The target is the N(2)-fixation sustaining protein CowN from Dechloromonas aromatica.

Target sequence: MPQDCACRKTDRYVSFQDIDCTGNARRLMEHLDRQLSIPGRSTAFWEYFAKKRAGSAAAKPDDLFLIHSNINQFREFFEQWNDSDALSLLLQIEEECC

Starting antibody Fv, with heavy (HC) and light (LC) chains each numbered sequentially: VH: EVQLVESGGGLVQPGRSLRLSCTASGFTFSSGFVDWVRQAPGKGLEWVAEILNLPDIYHTEYAESVKGRFTISRDDSKSIVYLQMNSLRTEDTALYYCTRLYSVYTSSGISFLMDVWGKGTTVTVSS VL: DIQMTQSPSSVSASVGDRVTITCRASQSNSELLNWYQQKPGKAPKLLIYKASILASGVPSRFSGSGSGTDFTLTISSLQPEDFASYFCQQTSSDSYTFGGGTKVEME

Predicted structure:
């Protein structure tokens, strides 16, 4: 897949509501955090991800960037733990947010 | 019971080198973050370096006071973490601890803590 | 790096006393602060993480509070085994700076 994010897609006539990409990314991270707080669900990858997410003052990536950079890990994780709401939200972010 | 065991400390002259080792006792040394923390005699704790012990990911960090002189590394085949200390100075004199960094996930954020520590190995840098 | 200023550097106290130790961060640190206990000749032991959450097995006489830049560890009624040094540690950045420590000594 190319590194360039696909432009945010909306229906041919956009409703008066804006797509809330920042909010959806935050909600997906909330799903992740709930799952990882359950004993036995975290892995060394997610510990490393936590370090990237915490970042430093100079390198604090936003949630949307982290999600897009790790799409497959998010998908596999939510599939493993049957979080269908998170999977739907992930698909929405993938289709609608760059 | 998981225990971390440090070794390799000793007395050396300034400008010389030492290599410290950290191994697990009682269990297989598992993946995750491993950190070195030192304590000078009569002083407080100073974080030194960190490595992620995970085969497919390379991650190291260093305190500014040791950057360019110390190198943290691992031997995946032996489940050992090393701290190579070059160009040693008298201010590097300390008890060196190996510790495991643990992550705690909550809905309001993540925190990191050090809950497993070795007993330490002493490094004395003196003429 | 975030600097951690811990006070007092020492305190003389008796069994049963309330002991309060403070830690100030040079930058806002949310609640990402830990407290450790260290007895002579021993490795540090985690007491509190995320400013106020007691680690497993830590007695309820220990408590932590604070957010932002100012944090407090309180021992509500000092016991003989509590004579030790105490260190705060910030975990809000990719370096893990410790405070200078507070030695709690028998009066």
């Amino acid at each position: 897949m190319p590194q360039d994010c696909a432009c945010r897609k909306t229906d041919r006539y956009v409703s008066f509501q804006d797509i809330d990409c920042t909010g959806n990314a935050r909600r997906l991270m909330e799903h992740l955090d709930r799952q990882l707080s359950i004993p036995g669900r975290s892995t060394a990858f997610w510990e490393y991800f936590a370090k990237k997410r915490a970042g430093s003052a100079a390198a604090k990536p936003d949630d949307l960037f982290l999600i897009h950079s790790n799409i497959n890990q998010f998908r596999e994780f939510f599939e493993q733990w049957n979080d269908s709401d998170a999977l739907s939200l992930l698909l929405q972010i993938e289709e609608e947010c760059c | 019971e998981v225990q971390l065991v440090e070794s390799g400390g000793g007395l050396v002259q300034p400008g010389r080198s030492l290599r410290l080792s950290c191994t697990a006792s009682g269990f297989t040394f598992s993946s995750g973050f491993v950190d070195w923390v030192r304590q000078a005699p009569g002083k407080g704790l100073e974080w030194v370096a960190e490595i992620l012990n995970l085969p497919d990911i390379y991650h190291t960090e260093y305190a500014e006071s040791v950057k360019g002189r110390f190198t943290i590394s691992r031997d995946d085949s032996k489940s050992i973490v090393y701290l190579q200390m070059n160009s040693l100075r008298t201010e590097d004199t300390a008890l060196y601890y190996c510790t495991r960094l643990y992550s705690v996930y909550t809905s309001s954020g993540i925190s990191f803590l050090m809950d497993v520590w070795g007993k330490g190995t002493t490094v004395t840098v003196s003429s | 790096d975030i600097q951690m200023t811990q006070s007092p550097s020492s305190v003389s106290a008796s069994v049963g006393d309330r002991v309060t130790i403070t830690c100030r961060a040079s930058q806002s640190n949310s609640e990402l602060l830990n407290w450790y206990q260290q007895k002579p000749g021993k490795a540090p032991k985690l007491l509190i993480y995320k400013a106020s959450i007691l680690a497993s097995g830590v007695p309820s006489r220990f408590s932590g509070s604070g957010s932002g830049t100012d944090f407090t560890l309180t021992i509500s009624s000092l016991q003989p085994e509590d004579f030790a040094s105490y260190f705060c540690q910030q975990t809000s950045s990719d370096s893990y700076t410790f405070g200078g420590g507070t030695k709690v000594e028998m009066e």

All structures and effects described here come from computation, and none has been measured by experiment.

## Candidate 1: HC Leu101 and LC Asp94

Should HC Leu101→Asp and LC Asp94→Ser be made, recognition of CowN is predicted to continue much as before. In CDR-H3, the leucine only grazes target Lys51, whereas aspartate forms a salt bridge with it. In CDR-L3, serine gains hydrogen bonds to the backbone of target Gly55. Target Lys51 already pairs with HC Glu50 and LC Tyr96, so another polar partner may only just repay the cost of shedding water. The starting design remains the reference, the best design so far.

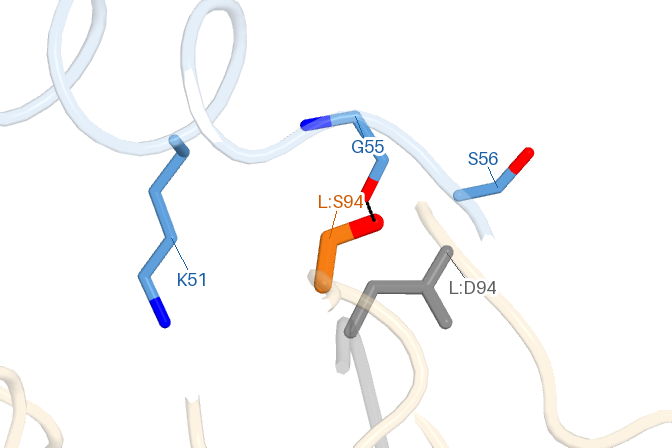
LC Asp94→Ser beside target Lys51, Gly55 and Ser56, with the old side chain gray, the new one orange and the target residues blue. Here and below, any dashes link polar atoms that lie close in one sampled model; a bond that most other predictions lack is treated as absent in the text.

## Candidate 2: HC Thr106 and Ile110

The pair HC Thr106→Lys and HC Ile110→Tyr counts as a loss for predicted binding. In the reference CDR-H3, the threonine lightly touches target Asp33 and the isoleucine rests on target Ala50. The edited antibody cannot be placed reliably, so its contacts are unknown. Both side chains grow and may crowd the target surface, but neither can be blamed alone. Both edits are dropped.

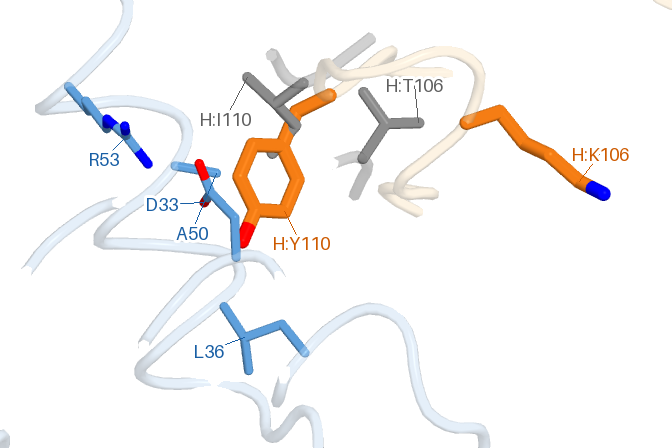
HC Ile110→Tyr and HC Thr106→Lys with target Asp33, Leu36, Ala50 and Arg53.

## Candidate 3: HC Tyr105 and Ser107

Following HC Tyr105→Phe and HC Ser107→Val, CowN is expected to be bound better than by the reference. The CDR-H3 tyrosine lies against target Leu36 and Ser37 and hydrogen-bonds to the backbone of target Trp46. Phenylalanine gives up that bond and settles against target Leu36, Ser42, Trp46 and Glu47. Valine brushes target Asp33 and Ser37, where serine has no lasting contact.

Without a hydroxyl to satisfy, the ring may be free to sit more snugly between the helical segments, although the valine could share the credit. This candidate becomes the reference.

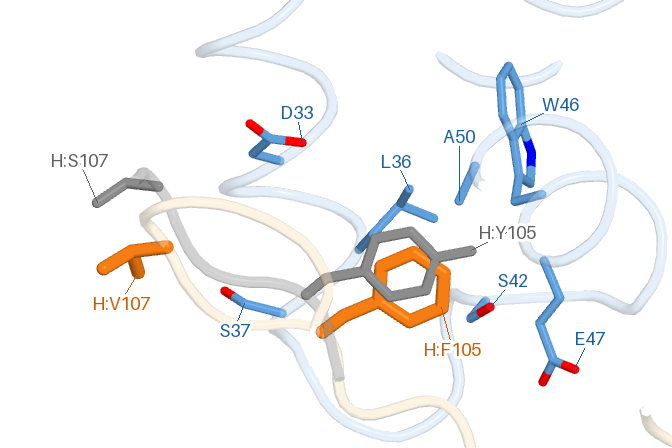
HC Tyr105→Phe and HC Ser107→Val with target Asp33, Leu36, Ser37, Ser42, Trp46 and Glu47.

## Candidate 4: HC Val34

For HC Val34→Met, predicted binding deteriorates relative to the reference. This CDR-H1 valine has no steady contact with CowN, and the methionine variant gives no trustworthy model of the complex, so contacts cannot explain the loss. A longer side chain might disturb the support of neighbouring HC Phe33, which does meet the target. Valine is kept.

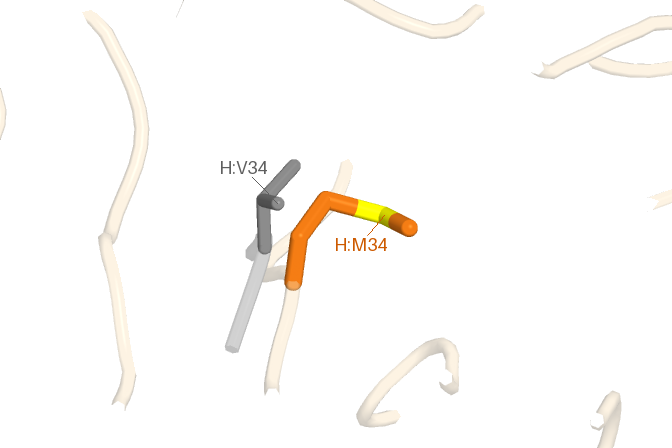
HC Val34→Met, with no target residue near enough to be drawn.

## Candidate 5: LC Asp94

Should LC Asp94→Asn be made, recognition is expected to stay about the same. In the current reference, the aspartate lies against target Gly55 and Ser56 and shares a main-chain hydrogen bond with that glycine. Asparagine, whose amide can donate hydrogen bonds, keeps this link and adds others to the backbone of target Lys51 and Gly55. Such bonds may simply replace bonds to water. The edit is not retained.

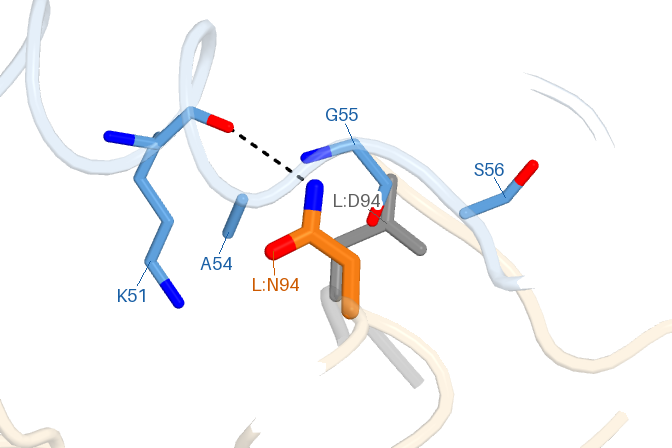
LC Asp94→Asn with target Lys51, Ala54, Gly55 and Ser56.

## Candidate 6: HC Thr106

HC Thr106→Ser can be called neutral for predicted binding. Both residues skim target Asp33 and Ser37, which suggests that the threonine methyl group contributes little. Elsewhere, the main-chain bond between LC Asp94 and target Gly55 disappears at no evident cost. The reference stands.

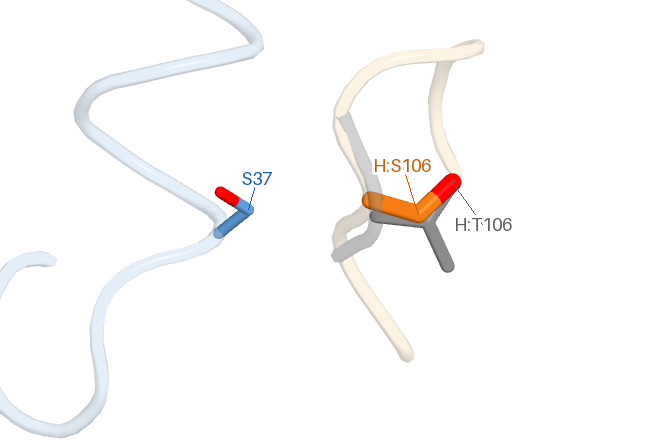
HC Thr106→Ser beside target Ser37.

## Candidate 7: HC Ser103

Following HC Ser103→Val, CowN is predicted to be bound slightly better than by the reference. Either CDR-H3 residue rests against target Glu47, but valine offers more nonpolar surface to the glutamate's methylene groups. Three rings also gain contacts: HC Phe33 with target Tyr48, HC Phe105 with target Ala50, and HC Phe112 with target Ala54. The branched side chain may steady the loop against the helix, although LC Asp94 loses its bond to target Gly55. The edit is carried forward.

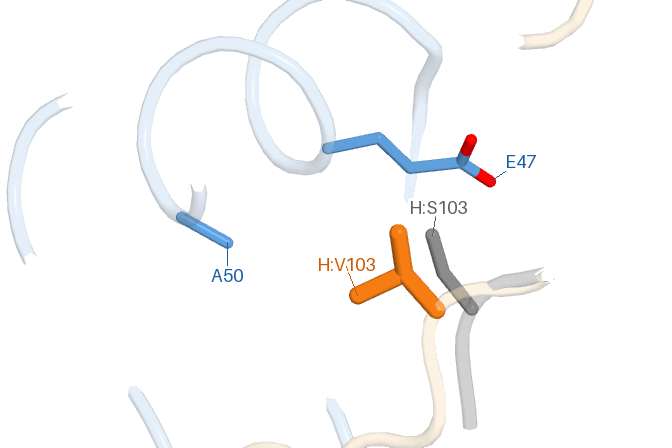
HC Ser103→Val with target Glu47 and Ala50.

## Candidate 8: HC Leu54 and LC Asp94

For HC Leu54→Phe with LC Asp94→Tyr, computed binding holds near the level of the reference. In CDR-H2, phenylalanine meets target Ala44 just as leucine does. The tyrosine exchanges the aspartate's contact with target Ser56 for glancing touches on target Lys51 and the Gly55–Ala57 loop. Neither ring appears to find a pocket to fill, and neither is kept.

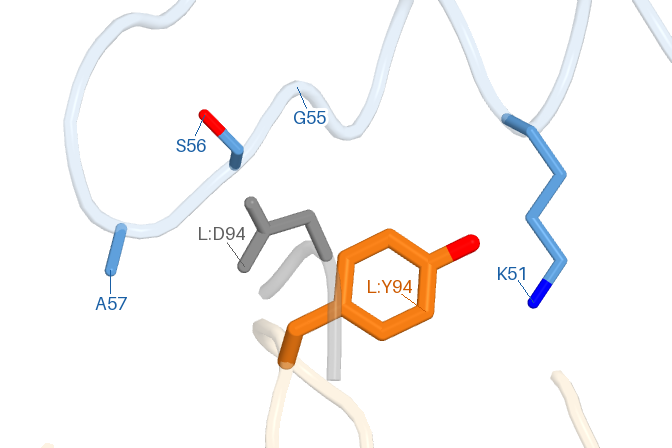
LC Asp94→Tyr with target Lys51, Gly55, Ser56 and Ala57.

## Candidate 9: HC Ser31 and Val107

Should HC Ser31→Asp and HC Val107→Pro be made, modelled recognition continues essentially unaltered. The CDR-H1 serine grazes target Ala44 and Glu47, and aspartate grazes only the alanine. The valine, which now leans on target Arg34, gives way to a proline that leans on target Ser37. This looks like an even trade along one helix, and the reference is unchanged.

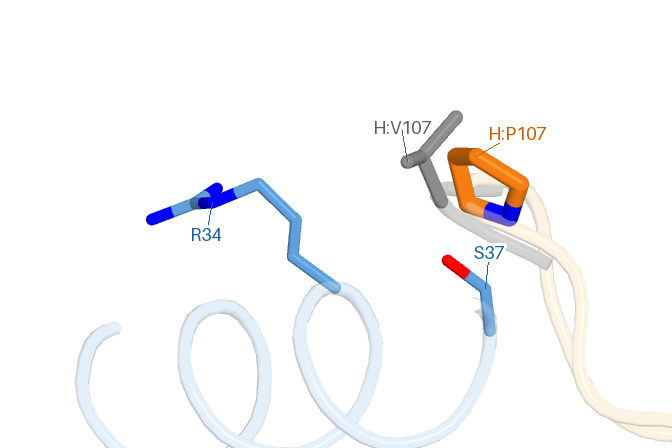
HC Val107→Pro with target Arg34 and Ser37.

## Candidate 10: HC Phe112

HC Phe112→Val rates as a setback for predicted binding. The CDR-H3 ring covers target Ala50, Lys51 and Ala54, whereas valine scarcely reaches the lysine. Among other shifts, HC Ile57 loses target Tyr48 and HC Phe105 loses target Trp46. Two alanines and the stem of a lysine offer a shallow nonpolar surface that valine is probably too small to span. Phenylalanine stays.

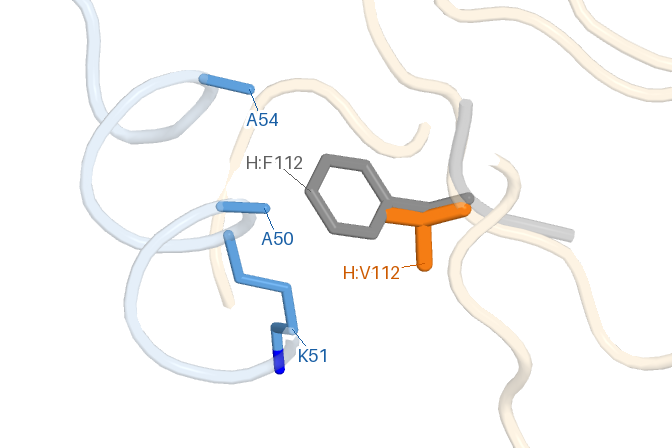
HC Phe112→Val with target Ala50, Lys51 and Ala54.

## Candidate 11: HC Ile110

Following HC Ile110→Ala, CowN is predicted to be bound far better than by the reference. Isoleucine presses against target Ala50 and Arg53, while alanine makes only faint contact with the former. Elsewhere, LC Ser93 meets target Ser56, LC Asp94 regains its main-chain bond to target Gly55, and HC Phe33 loses target Tyr48.

These contacts alone hardly account for so large a gain. One inference is that bulk here keeps the rest of the antibody from seating fully. That would fit the poorer showing of tyrosine at this position, though it comes paired with another edit. The alanine variant becomes the reference.

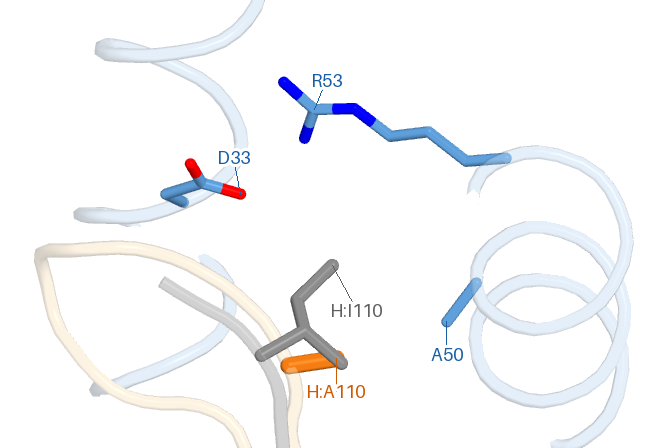
HC Ile110→Ala with target Asp33, Ala50 and Arg53.

## Candidate 12: HC Tyr58

For HC Tyr58→His, expected binding is little changed from the reference. Neither ring makes steady contact with CowN, although the CDR-H2 neighbours HC Ile57 and HC His59 both lie against target Tyr48. Farther away, LC Asp94 shifts from target Gly55 and Ser56 to target Ala57 with no apparent benefit. Tyrosine is retained.

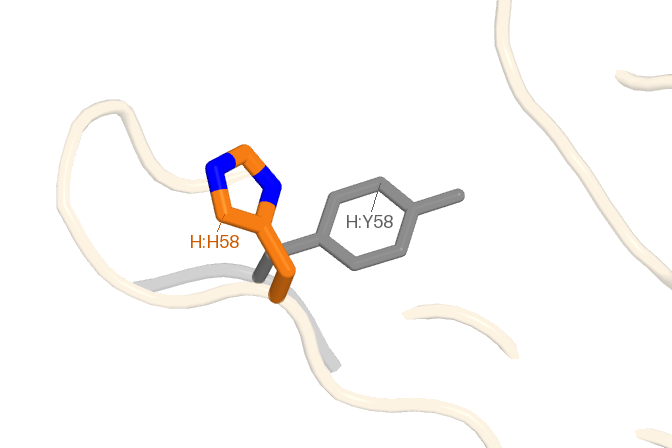
HC Tyr58→His, with no target residue within drawing range.

## Candidate 13: LC Ser92

Should LC Ser92→Leu be made, predicted recognition remains much the same. Serine and leucine alike only skirt target Ala54, so the added hydrophobic surface in CDR-L3 seems to go unused. LC Asp94 again loses its main-chain bond to target Gly55. The edit is set aside.

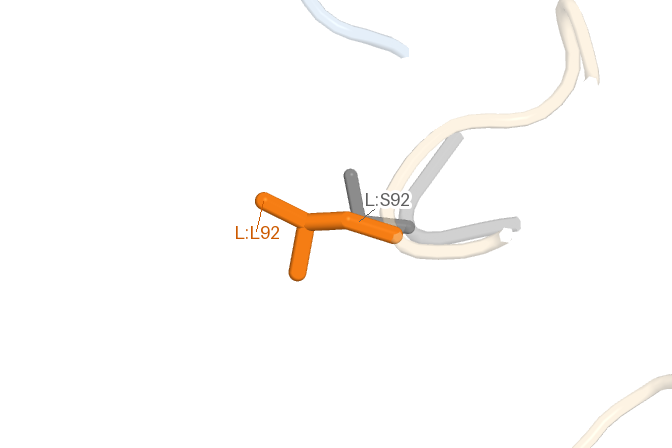
LC Ser92→Leu, with no target residue close enough to appear.

## Candidate 14: HC Val104 and LC Ser92

The pair HC Val104→Arg and LC Ser92→Leu counts as neutral for modelled binding. Despite lying between two contact residues of CDR-H3, neither valine nor arginine engages CowN steadily. The leucine this time reaches target Lys60, in place of the serine's faint touch on target Ala54. LC Ile2 and LC Gln27 gain target Ala57, while LC Asp94 loses its contacts with target Gly55 and Ser56. These changes may cancel, and neither edit is kept.

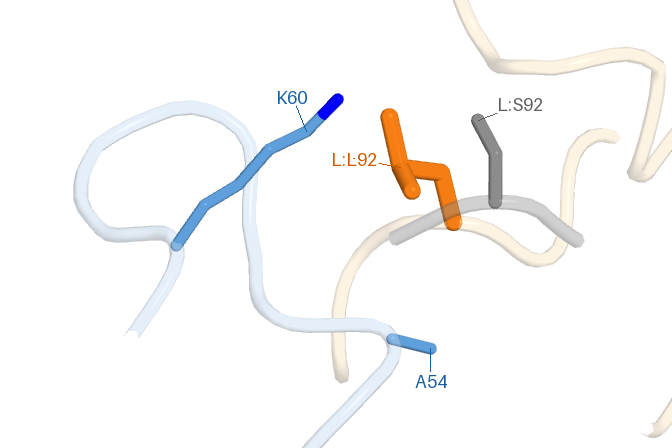
LC Ser92→Leu with target Ala54 and Lys60.

## Candidate 15: LC Gln27

Following LC Gln27→Tyr, CowN is expected to be bound about as well as by the reference. This CDR-L1 position only brushes target Ala57 with either side chain, so the ring probably stays largely in solvent. LC Ser93 moves from target Ser56 to target Lys51, and the bond from LC Asp94 to target Gly55 lapses. The reference stands.

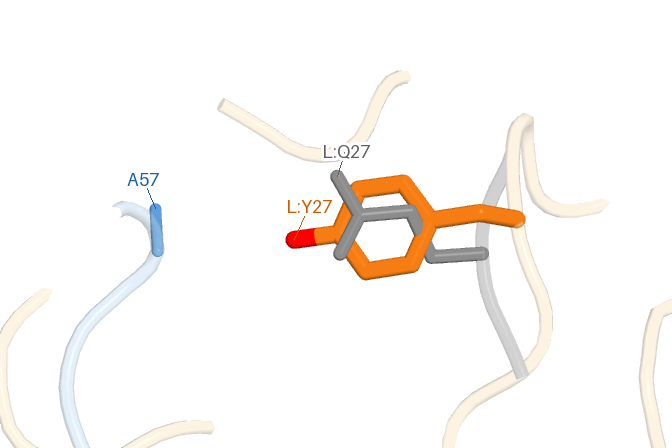
LC Gln27→Tyr beside target Ala57.

## The resulting design

The best design overall is candidate 11, which carries HC Ser103→Val, HC Tyr105→Phe, HC Ser107→Val and HC Ile110→Ala, all in CDR-H3. It is predicted to bind far better than the starting design, and its interface is modelled with confidence.

Final sequence: VH: EVQLVESGGGLVQPGRSLRLSCTASGFTFSSGFVDWVRQAPGKGLEWVAEILNLPDIYHTEYAESVKGRFTISRDDSKSIVYLQMNSLRTEDTALYYCTRLYVVFTVSGASFLMDVWGKGTTVTVSS VL: DIQMTQSPSSVSASVGDRVTITCRASQSNSELLNWYQQKPGKAPKLLIYKASILASGVPSRFSGSGSGTDFTLTISSLQPEDFASYFCQQTSSDSYTFGGGTKVEME

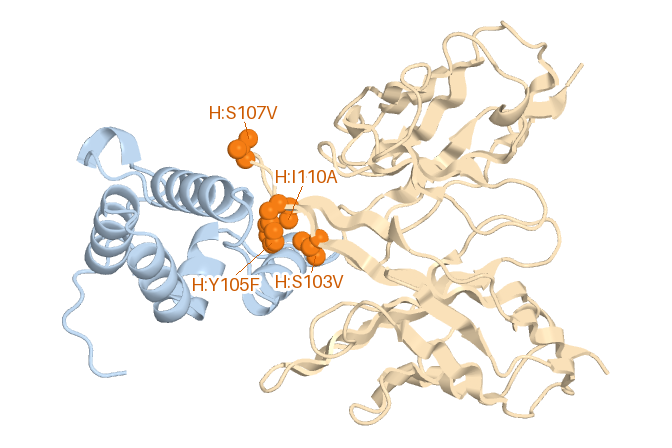
The final complex, with CowN pale blue, the antibody pale orange and the side chains that differ from the start shown as orange spheres.

The predictions favor a binder that covers the CowN helix from Ala44 to Ala54 with well-fitted nonpolar side chains. In CDR-H3, this means a broad ring at HC 112 over target Ala50, Lys51 and Ala54, a small residue such as alanine at HC 110 and, by a slight margin, valine at HC 103 against target Glu47. Phenylalanine at HC 105, reaching target Leu36 and Trp46, is favored jointly with valine at HC 107, where proline also appears tolerable.

Around this core, HC Phe33 lies on target Glu47 and Lys51, LC Tyr96 hydrogen-bonds to that lysine, and HC Leu52, Ile57 and His59 gather around target Tyr48. These contacts are present in both the starting and final designs, though no edit tests them directly.

The predictions argue against bulk at HC 110, shrinking HC Phe112 to valine and replacing HC Val34 with methionine. They show little return from extra polar partners for target Lys51, or from added hydrogen bonds and larger light-chain side chains along the target's Gly55–Ala57 loop.